# Design review: an antibody Fv against ribosomal protein bL21

The target is bL21, a protein of the large ribosomal subunit, here from Planctomycetota. The site combines hydrophobic side chains on β-strands with an adjoining loop that offers a proline and several hydrogen-bonding groups.

Target sequence: MYAIIVDGGRQYKVEPGMELDVDFREIAEGESLTFEKVLAVSGDSGMTLGSPTVSGASVTASVLGTIQDKKIYIQKFRRRKNSKRRTGHRQSHTRVKIEKIAGV

Starting Fv: VH: QITLKESGPTLVKPTQTLTLTCTFSGFSLATSASLDSWIRQPPGKALEWLASILWFDVKGYNPSLKSRLTVTKDTSKNQVVLTMTNMDPVDTATYYCARYDIEKEYYWGQGTLVTVSS VL: DIQMTQSPSSLSTSVGDRVTITCRASQDIRNQLAWYQQKPGKAPKLLIYDATNLKSGVASRFSGSGSGTDFTFTISSLQPEDVATYFCQQYYGGQWTFGQGTKLEIK

Numbering is sequential along each chain, and binder residues are labelled heavy or light. At the start, heavy CDR-H2 covers the target's strand residues Ile4, Gln11, Leu39 and Leu49, while heavy CDR-H3 and light CDR-L3 meet its loop at Ser51 and Pro52. All structures and outcomes here come from comparing computed models, and none is measured.

## Candidate 1

The changes are heavy L35I, W55L and F56T. Heavy Leu35 rests on target Leu49, Ser51 and Pro52, heavy Trp55 on target Gln11, and heavy Phe56 on target Ile4, Gln11, Tyr12 and Lys13. One would expect this variant to bind about as tightly as the start, which remains the running best.

Heavy Ile35 keeps a similar footprint, heavy Leu55 only grazes target Gln11, and heavy Thr56 retains target Ile4 and Gln11. Gains elsewhere, including a hydrogen bond from light Gln32 to target Ser55, may offset the lost aromatic packing.

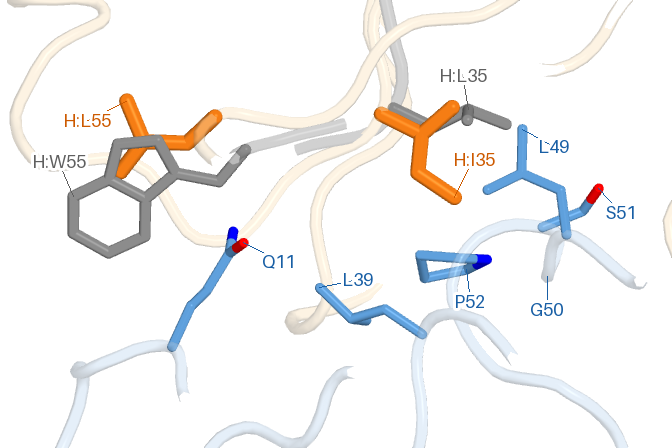
Heavy L35I and W55L near target Gln11, Leu49 and Pro52, with old side chains gray, new ones orange and target residues blue. The close-ups each come from a single predicted structure, whose polar contacts are dashed; the discussion ignores those that don't recur across predictions.

## Candidate 2

Heavy G60N and I102M accompany light G93L. Heavy Ile102 lies against target Val6 and Pro52, while both glycines skim target Leu49. In silico, affinity declines relative to the running best.

The variant has no reliable placement on the target, so contacts cannot show which change is responsible.

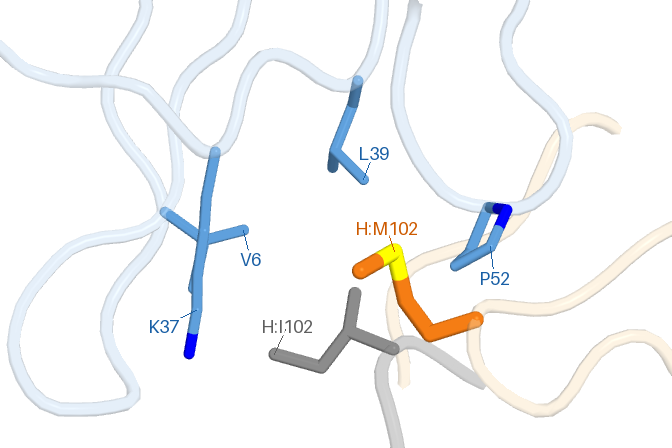
Heavy I102M beside target Val6, Lys37, Leu39 and Pro52.

## Candidate 3

This candidate combines heavy A33Y and D101Y with light R30N. Heavy Ala33 sits against target Gln11, heavy Asp101 grazes target Pro52, and light Arg30 grazes target Ser55. The model says the combination weakens the interface.

No dependable complex emerges. The tyrosines may be too bulky for their surroundings, but neither is tested alone.

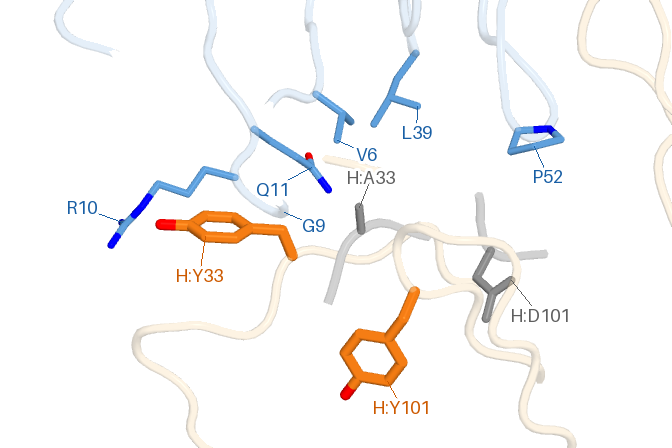
Heavy A33Y and D101Y with target Val6, Gln11 and Pro52.

## Candidate 4

Heavy V58W and I102D join light G94V. Heavy Val58 contacts target Ile4 and Met47, heavy Ile102 covers target Val6 and Pro52, and light Gly94 makes a backbone-to-backbone hydrogen bond with target Leu49. One would expect much weaker binding than with the running best.

The binding geometry is uncertain. Plausible causes include a charge on a hydrophobic patch, an oversized tryptophan and crowding of the backbone bond.

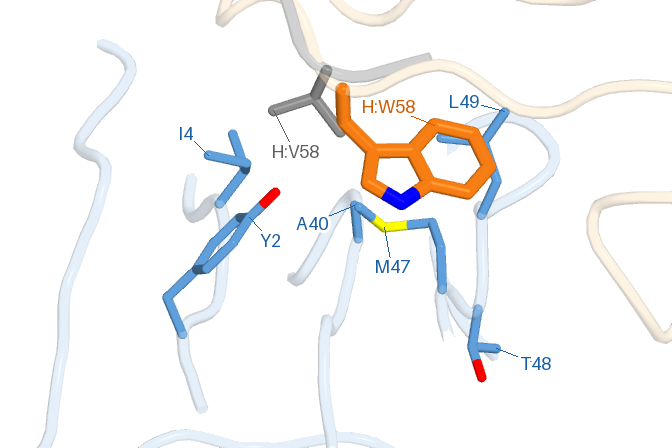
Heavy V58W laid onto the earlier design's pose, near target Ile4, Ala40 and Met47.

## Candidate 5

Heavy W55P replaces the CDR-H2 tryptophan that leans on target Gln11. Computed affinity improves greatly, and this becomes the running best.

Heavy Pro55 keeps the contact with target Gln11 and adds target Leu39. Its compact ring probably fits this surface better, and its restricted backbone may steady the loop.

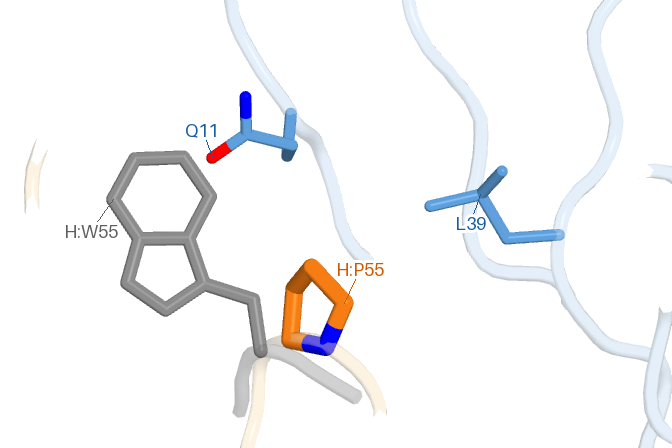
Heavy W55P beside target Gln11 and Leu39.

## Candidate 6

Heavy D101I replaces a CDR-H3 aspartate in marginal contact with target Pro52. The model says this weakens the interface, and it is dropped.

The isoleucine finds no lasting target contact. Packing shifts elsewhere: heavy Leu35 loses target Pro52, heavy Tyr100 takes it up, and heavy Ile102 reaches target Leu39. The aspartate may therefore matter through loop shape more than direct contact.

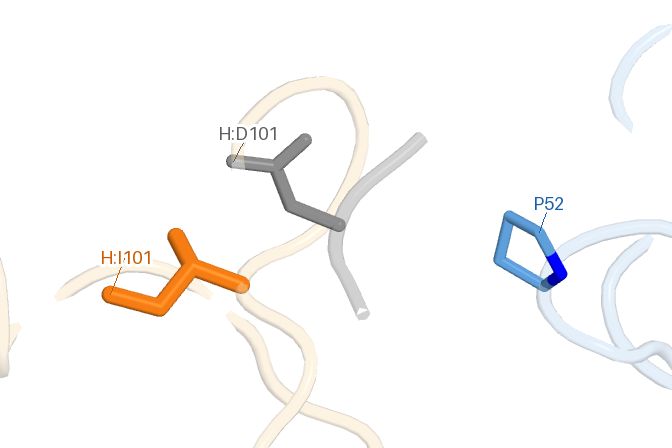
Heavy D101I with target Pro52.

## Candidate 7

Heavy P55L, F56W and K59F come with light Y91L. Heavy Pro55 and Phe56 cover the patch around target Gln11, heavy Lys59 brushes target Leu49, and light Tyr91 rests on target Ser51. One would expect this variant to bind more weakly than the running best.

The Fv sits differently, with heavy Leu55 on target Leu39 and Pro52, heavy Trp56 on target Val6 and Gln11, and heavy Phe59 on target Tyr2, Ile4 and Met47. This new packing apparently does not compensate for leaving the earlier arrangement.

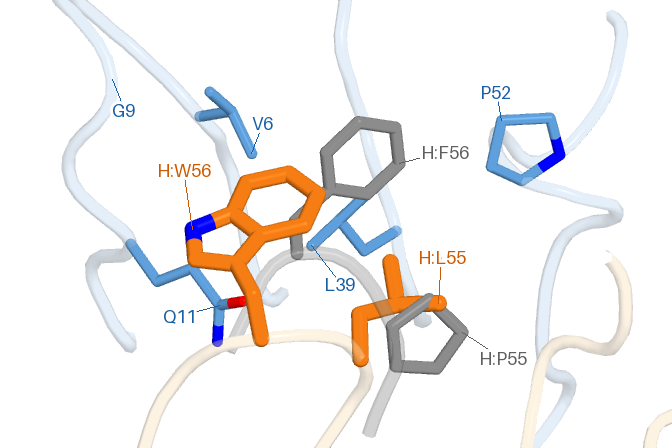
Heavy F56W and P55L near target Val6, Gln11 and Leu39, with the old binder laid onto the new pose.

## Candidate 8

Heavy S34G accompanies light Q32E and G93L. Heavy Ser34 has no steady target partner, light Gln32 grazes target Ser55, and light Gly93 skims target Thr48 and Leu49. In silico, affinity improves, and all three changes enter the running best.

Light Leu93 now lies against target Thr48. Hydrogen bonds appear from light Arg30 to the backbone of target Ser55, and from the light Tyr91 backbone to target Ser51. The light chain seems better seated, though credit cannot be divided. Light G93L also appears in candidate 2, so its presence alone does not settle the outcome.

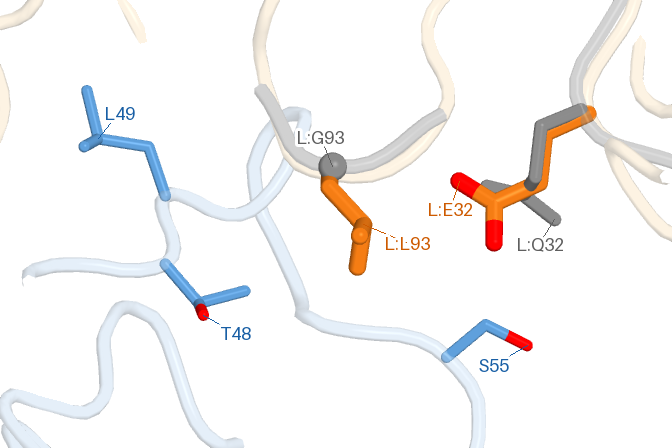
Light G93L and Q32E near target Thr48, Leu49 and Ser55.

## Candidate 9

Light G94L adds a side chain where CDR-L3 bonds to the backbone of target Leu49. The model says this severely weakens the interface.

No trustworthy pose results. Glycine permits close approach and unusual backbone angles, and this pairing probably needs one or both. That reading also fits candidate 4.

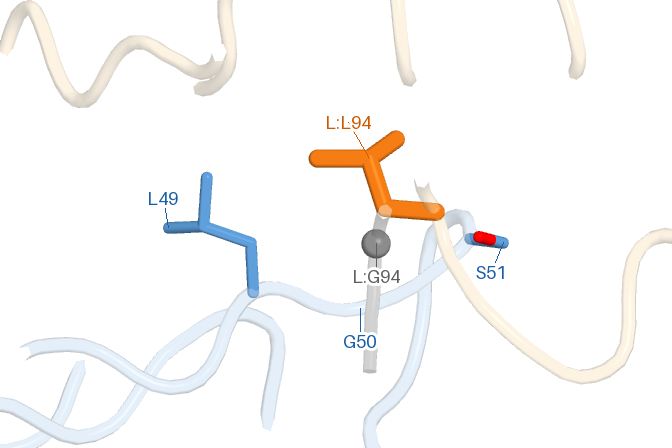
Light G94L beside target Leu49, Gly50 and Ser51.

## Candidate 10

Light W96L replaces a tryptophan that hydrogen-bonds to target Ser51. One would expect about equally tight binding, and the running best stands.

The leucine only brushes that serine, and some heavy-chain packing on target Leu39 and Pro52 disappears. A new hydrogen bond from light Glu32 to target Ser55 may compensate.

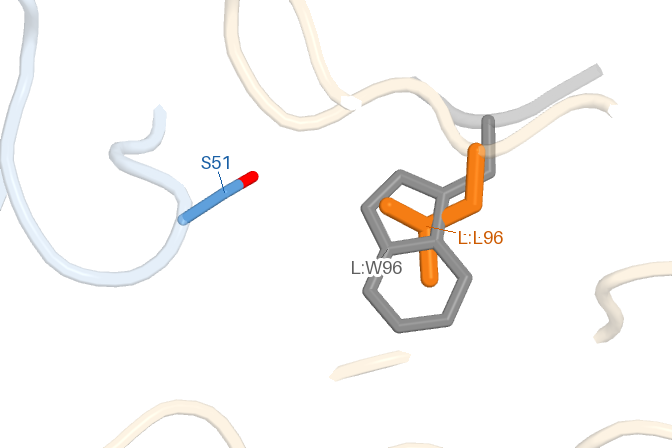
Light W96L with target Ser51.

## Candidate 11

Heavy T31D and Y100R join light N31S and W96L. Heavy Thr31 skims target Gly9 and Gln11, and heavy Tyr100 skims target Ser51 and Pro52. Light Asn31 has no steady contact, while light Trp96 bonds to target Ser51. Predicted affinity improves, and all four changes carry forward.

Heavy Arg100 hydrogen-bonds to the backbone of target Ser51 and lies along Pro52. The other new residues make little or no contact, and light Arg30 loses its bond to target Ser55. Arginine's long stem and donor-rich tip plausibly suit this loop, but its contribution is not isolated.

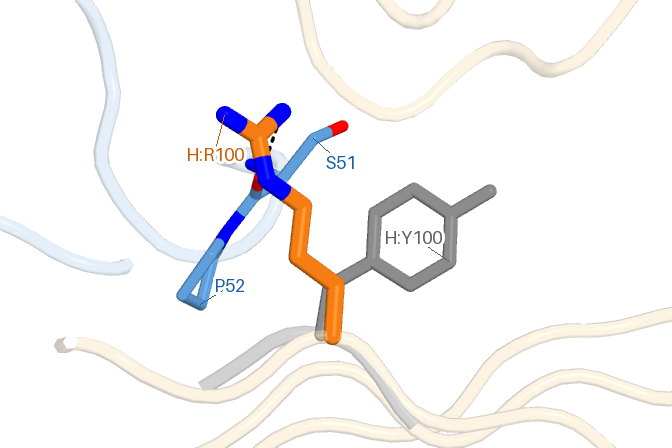
Heavy Y100R beside target Ser51 and Pro52.

## Candidate 12

The changes are heavy G34D, L35D and F56Y with light L96M. Heavy Leu35 covers target Ser51 and Pro52, a stretch that heavy Gly34 and light Leu96 only graze. Heavy Phe56 spans target Ile4 and Gln11 through Lys13. The model says the interface is far weaker.

The Fv cannot be placed with confidence. Burying adjacent carboxylates against an uncharged loop is a likely cost, although the other changes may contribute.

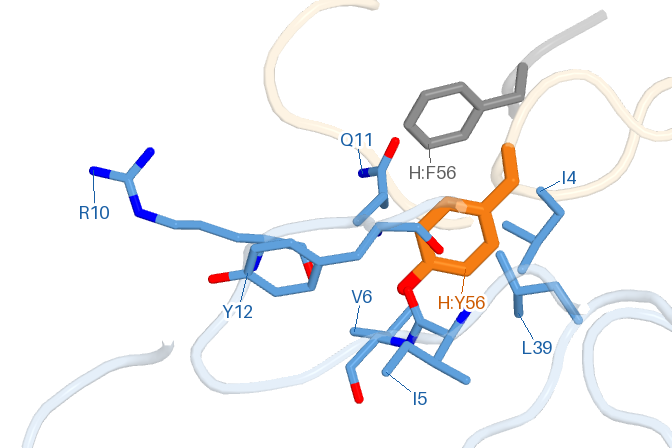
Heavy F56Y laid onto the earlier design's pose, near target Ile4, Gln11 and Tyr12.

## Candidate 13

Heavy L54S, F56S, R100F and D101W come together. Heavy Leu54 contacts target Leu49 and Pro52, and heavy Phe56 covers the patch at target Ile4. Heavy Arg100 bonds to target Ser51, and heavy Asp101 brushes target Pro52. One would expect much weaker binding than with the running best.

No reliable contacts can be read. The serines remove hydrophobic surface and phenylalanine cannot make arginine's hydrogen bond, so several losses may add up.

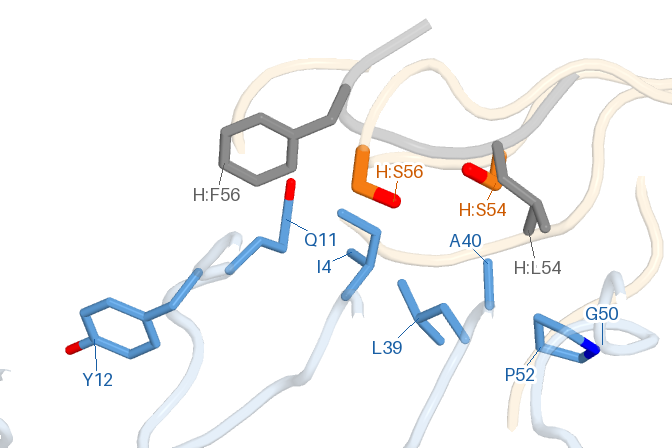
Heavy F56S and L54S laid onto the earlier design's pose, near target Ile4, Gln11, Leu39 and Pro52.

## Candidate 14

Heavy G34Y and D101W accompany light R30P and L93I. Both heavy positions graze target Pro52, light Arg30 has no steady partner, and light Leu93 rests on target Thr48. In silico, affinity falls sharply.

Neither new aromatic gains real packing, and light Ile93 only skims target Thr48. Heavy Val58 loses target Ala40 and Leu49, though contacts form elsewhere, including a bond from heavy Tyr106 to target Ser51. The added bulk may unsettle the fit.

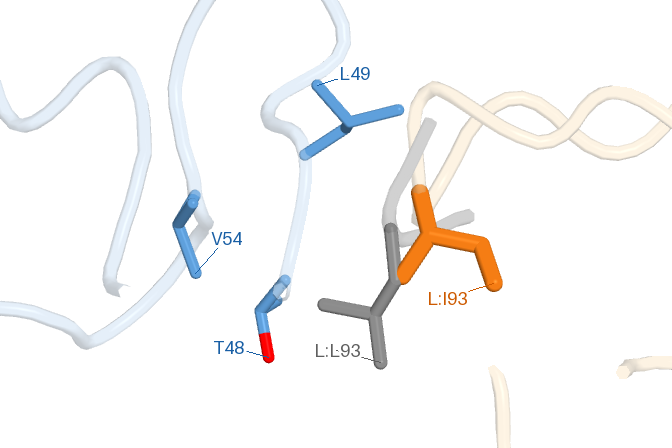
Light L93I near target Thr48, Leu49 and Val54.

## Candidate 15

Light L93R replaces the leucine lying against target Thr48. The model says the interface is about as strong as before, so the leucine stays.

The arginine contacts target Thr48 and Val54 and hydrogen-bonds to the backbones of target Ser55 and Gly103. The cost of desolvating and ordering a flexible, charged side chain may cancel those gains.

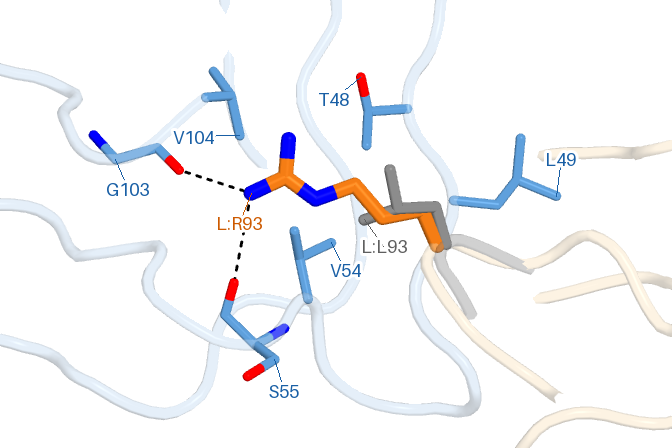
Light L93R with target Thr48, Val54, Ser55 and Gly103.

## Candidate 16

Light Y91R alters a residue that meets target Ser51 through both packing and a backbone hydrogen bond. One would expect binding on par with the running best, which is retained.

The packing goes but the backbone bond survives, and light Tyr92 gains contact with target Ser55. The backbone seems to matter more here than the ring.

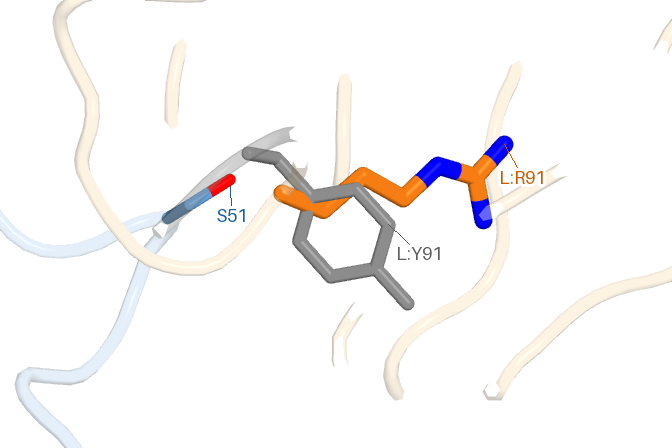
Light Y91R beside target Ser51.

## Candidate 17

Heavy L35Y and V58M join light G94W. Heavy Leu35 sits on target Ser51 and Pro52, and heavy Val58 on target Ala40, Met47 and Leu49. The light Gly94 backbone bonds to target Leu49 and Ser51. Computed affinity drops far below that of the running best.

No convincing complex forms. Given candidate 9, losing the glycine could be enough, which leaves the heavy changes hard to judge.

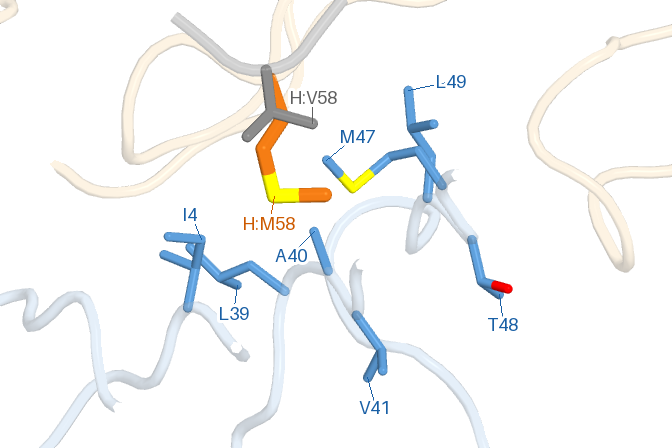
Heavy V58M laid onto the earlier design's pose, near target Ala40, Met47 and Leu49.

## Overall best

Candidate 11 is the best design and is predicted to bind far more tightly than the start. It carries heavy T31D, S34G, W55P and Y100R, with light N31S, Q32E, G93L and W96L.

Final Fv: VH: QITLKESGPTLVKPTQTLTLTCTFSGFSLADSAGLDSWIRQPPGKALEWLASILPFDVKGYNPSLKSRLTVTKDTSKNQVVLTMTNMDPVDTATYYCARRDIEKEYYWGQGTLVTVSS VL: DIQMTQSPSSLSTSVGDRVTITCRASQDIRSELAWYQQKPGKAPKLLIYDATNLKSGVASRFSGSGSGTDFTFTISSLQPEDVATYFCQQYYLGQLTFGQGTKLEIK

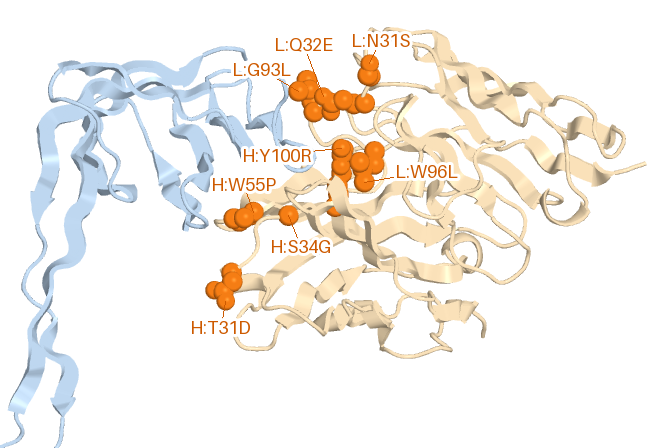
The final complex, with the target pale blue, the binder pale orange and side chains that differ from the start as orange spheres.

## What this target wants

Over the target's strands, the predictions favor a hydrophobic face of heavy Leu54, Pro55, Phe56 and Val58. The proline, against target Gln11 and Leu39, is the only improvement shown by a single change. Heavy Phe56 covers a broad patch, although threonine is tolerated in one combination.

At the target's loop, they favor light Gly94 for backbone pairing and aliphatic side chains at heavy 35 and 102. Heavy Arg100 and light Glu32 supply hydrogen bonds to target Ser51 and Ser55 respectively, but their support comes from grouped changes. There is latitude at light 91 (tyrosine or arginine), light 93 (leucine or arginine) and light 96 (tryptophan or leucine).

The predictions argue most clearly against adding a bulky side chain at light 94 or putting a hydrophobic residue in place of heavy Asp101. Less directly, they disfavor aspartate at heavy 35 or 102. Extra contacts alone do not ensure tighter predicted binding.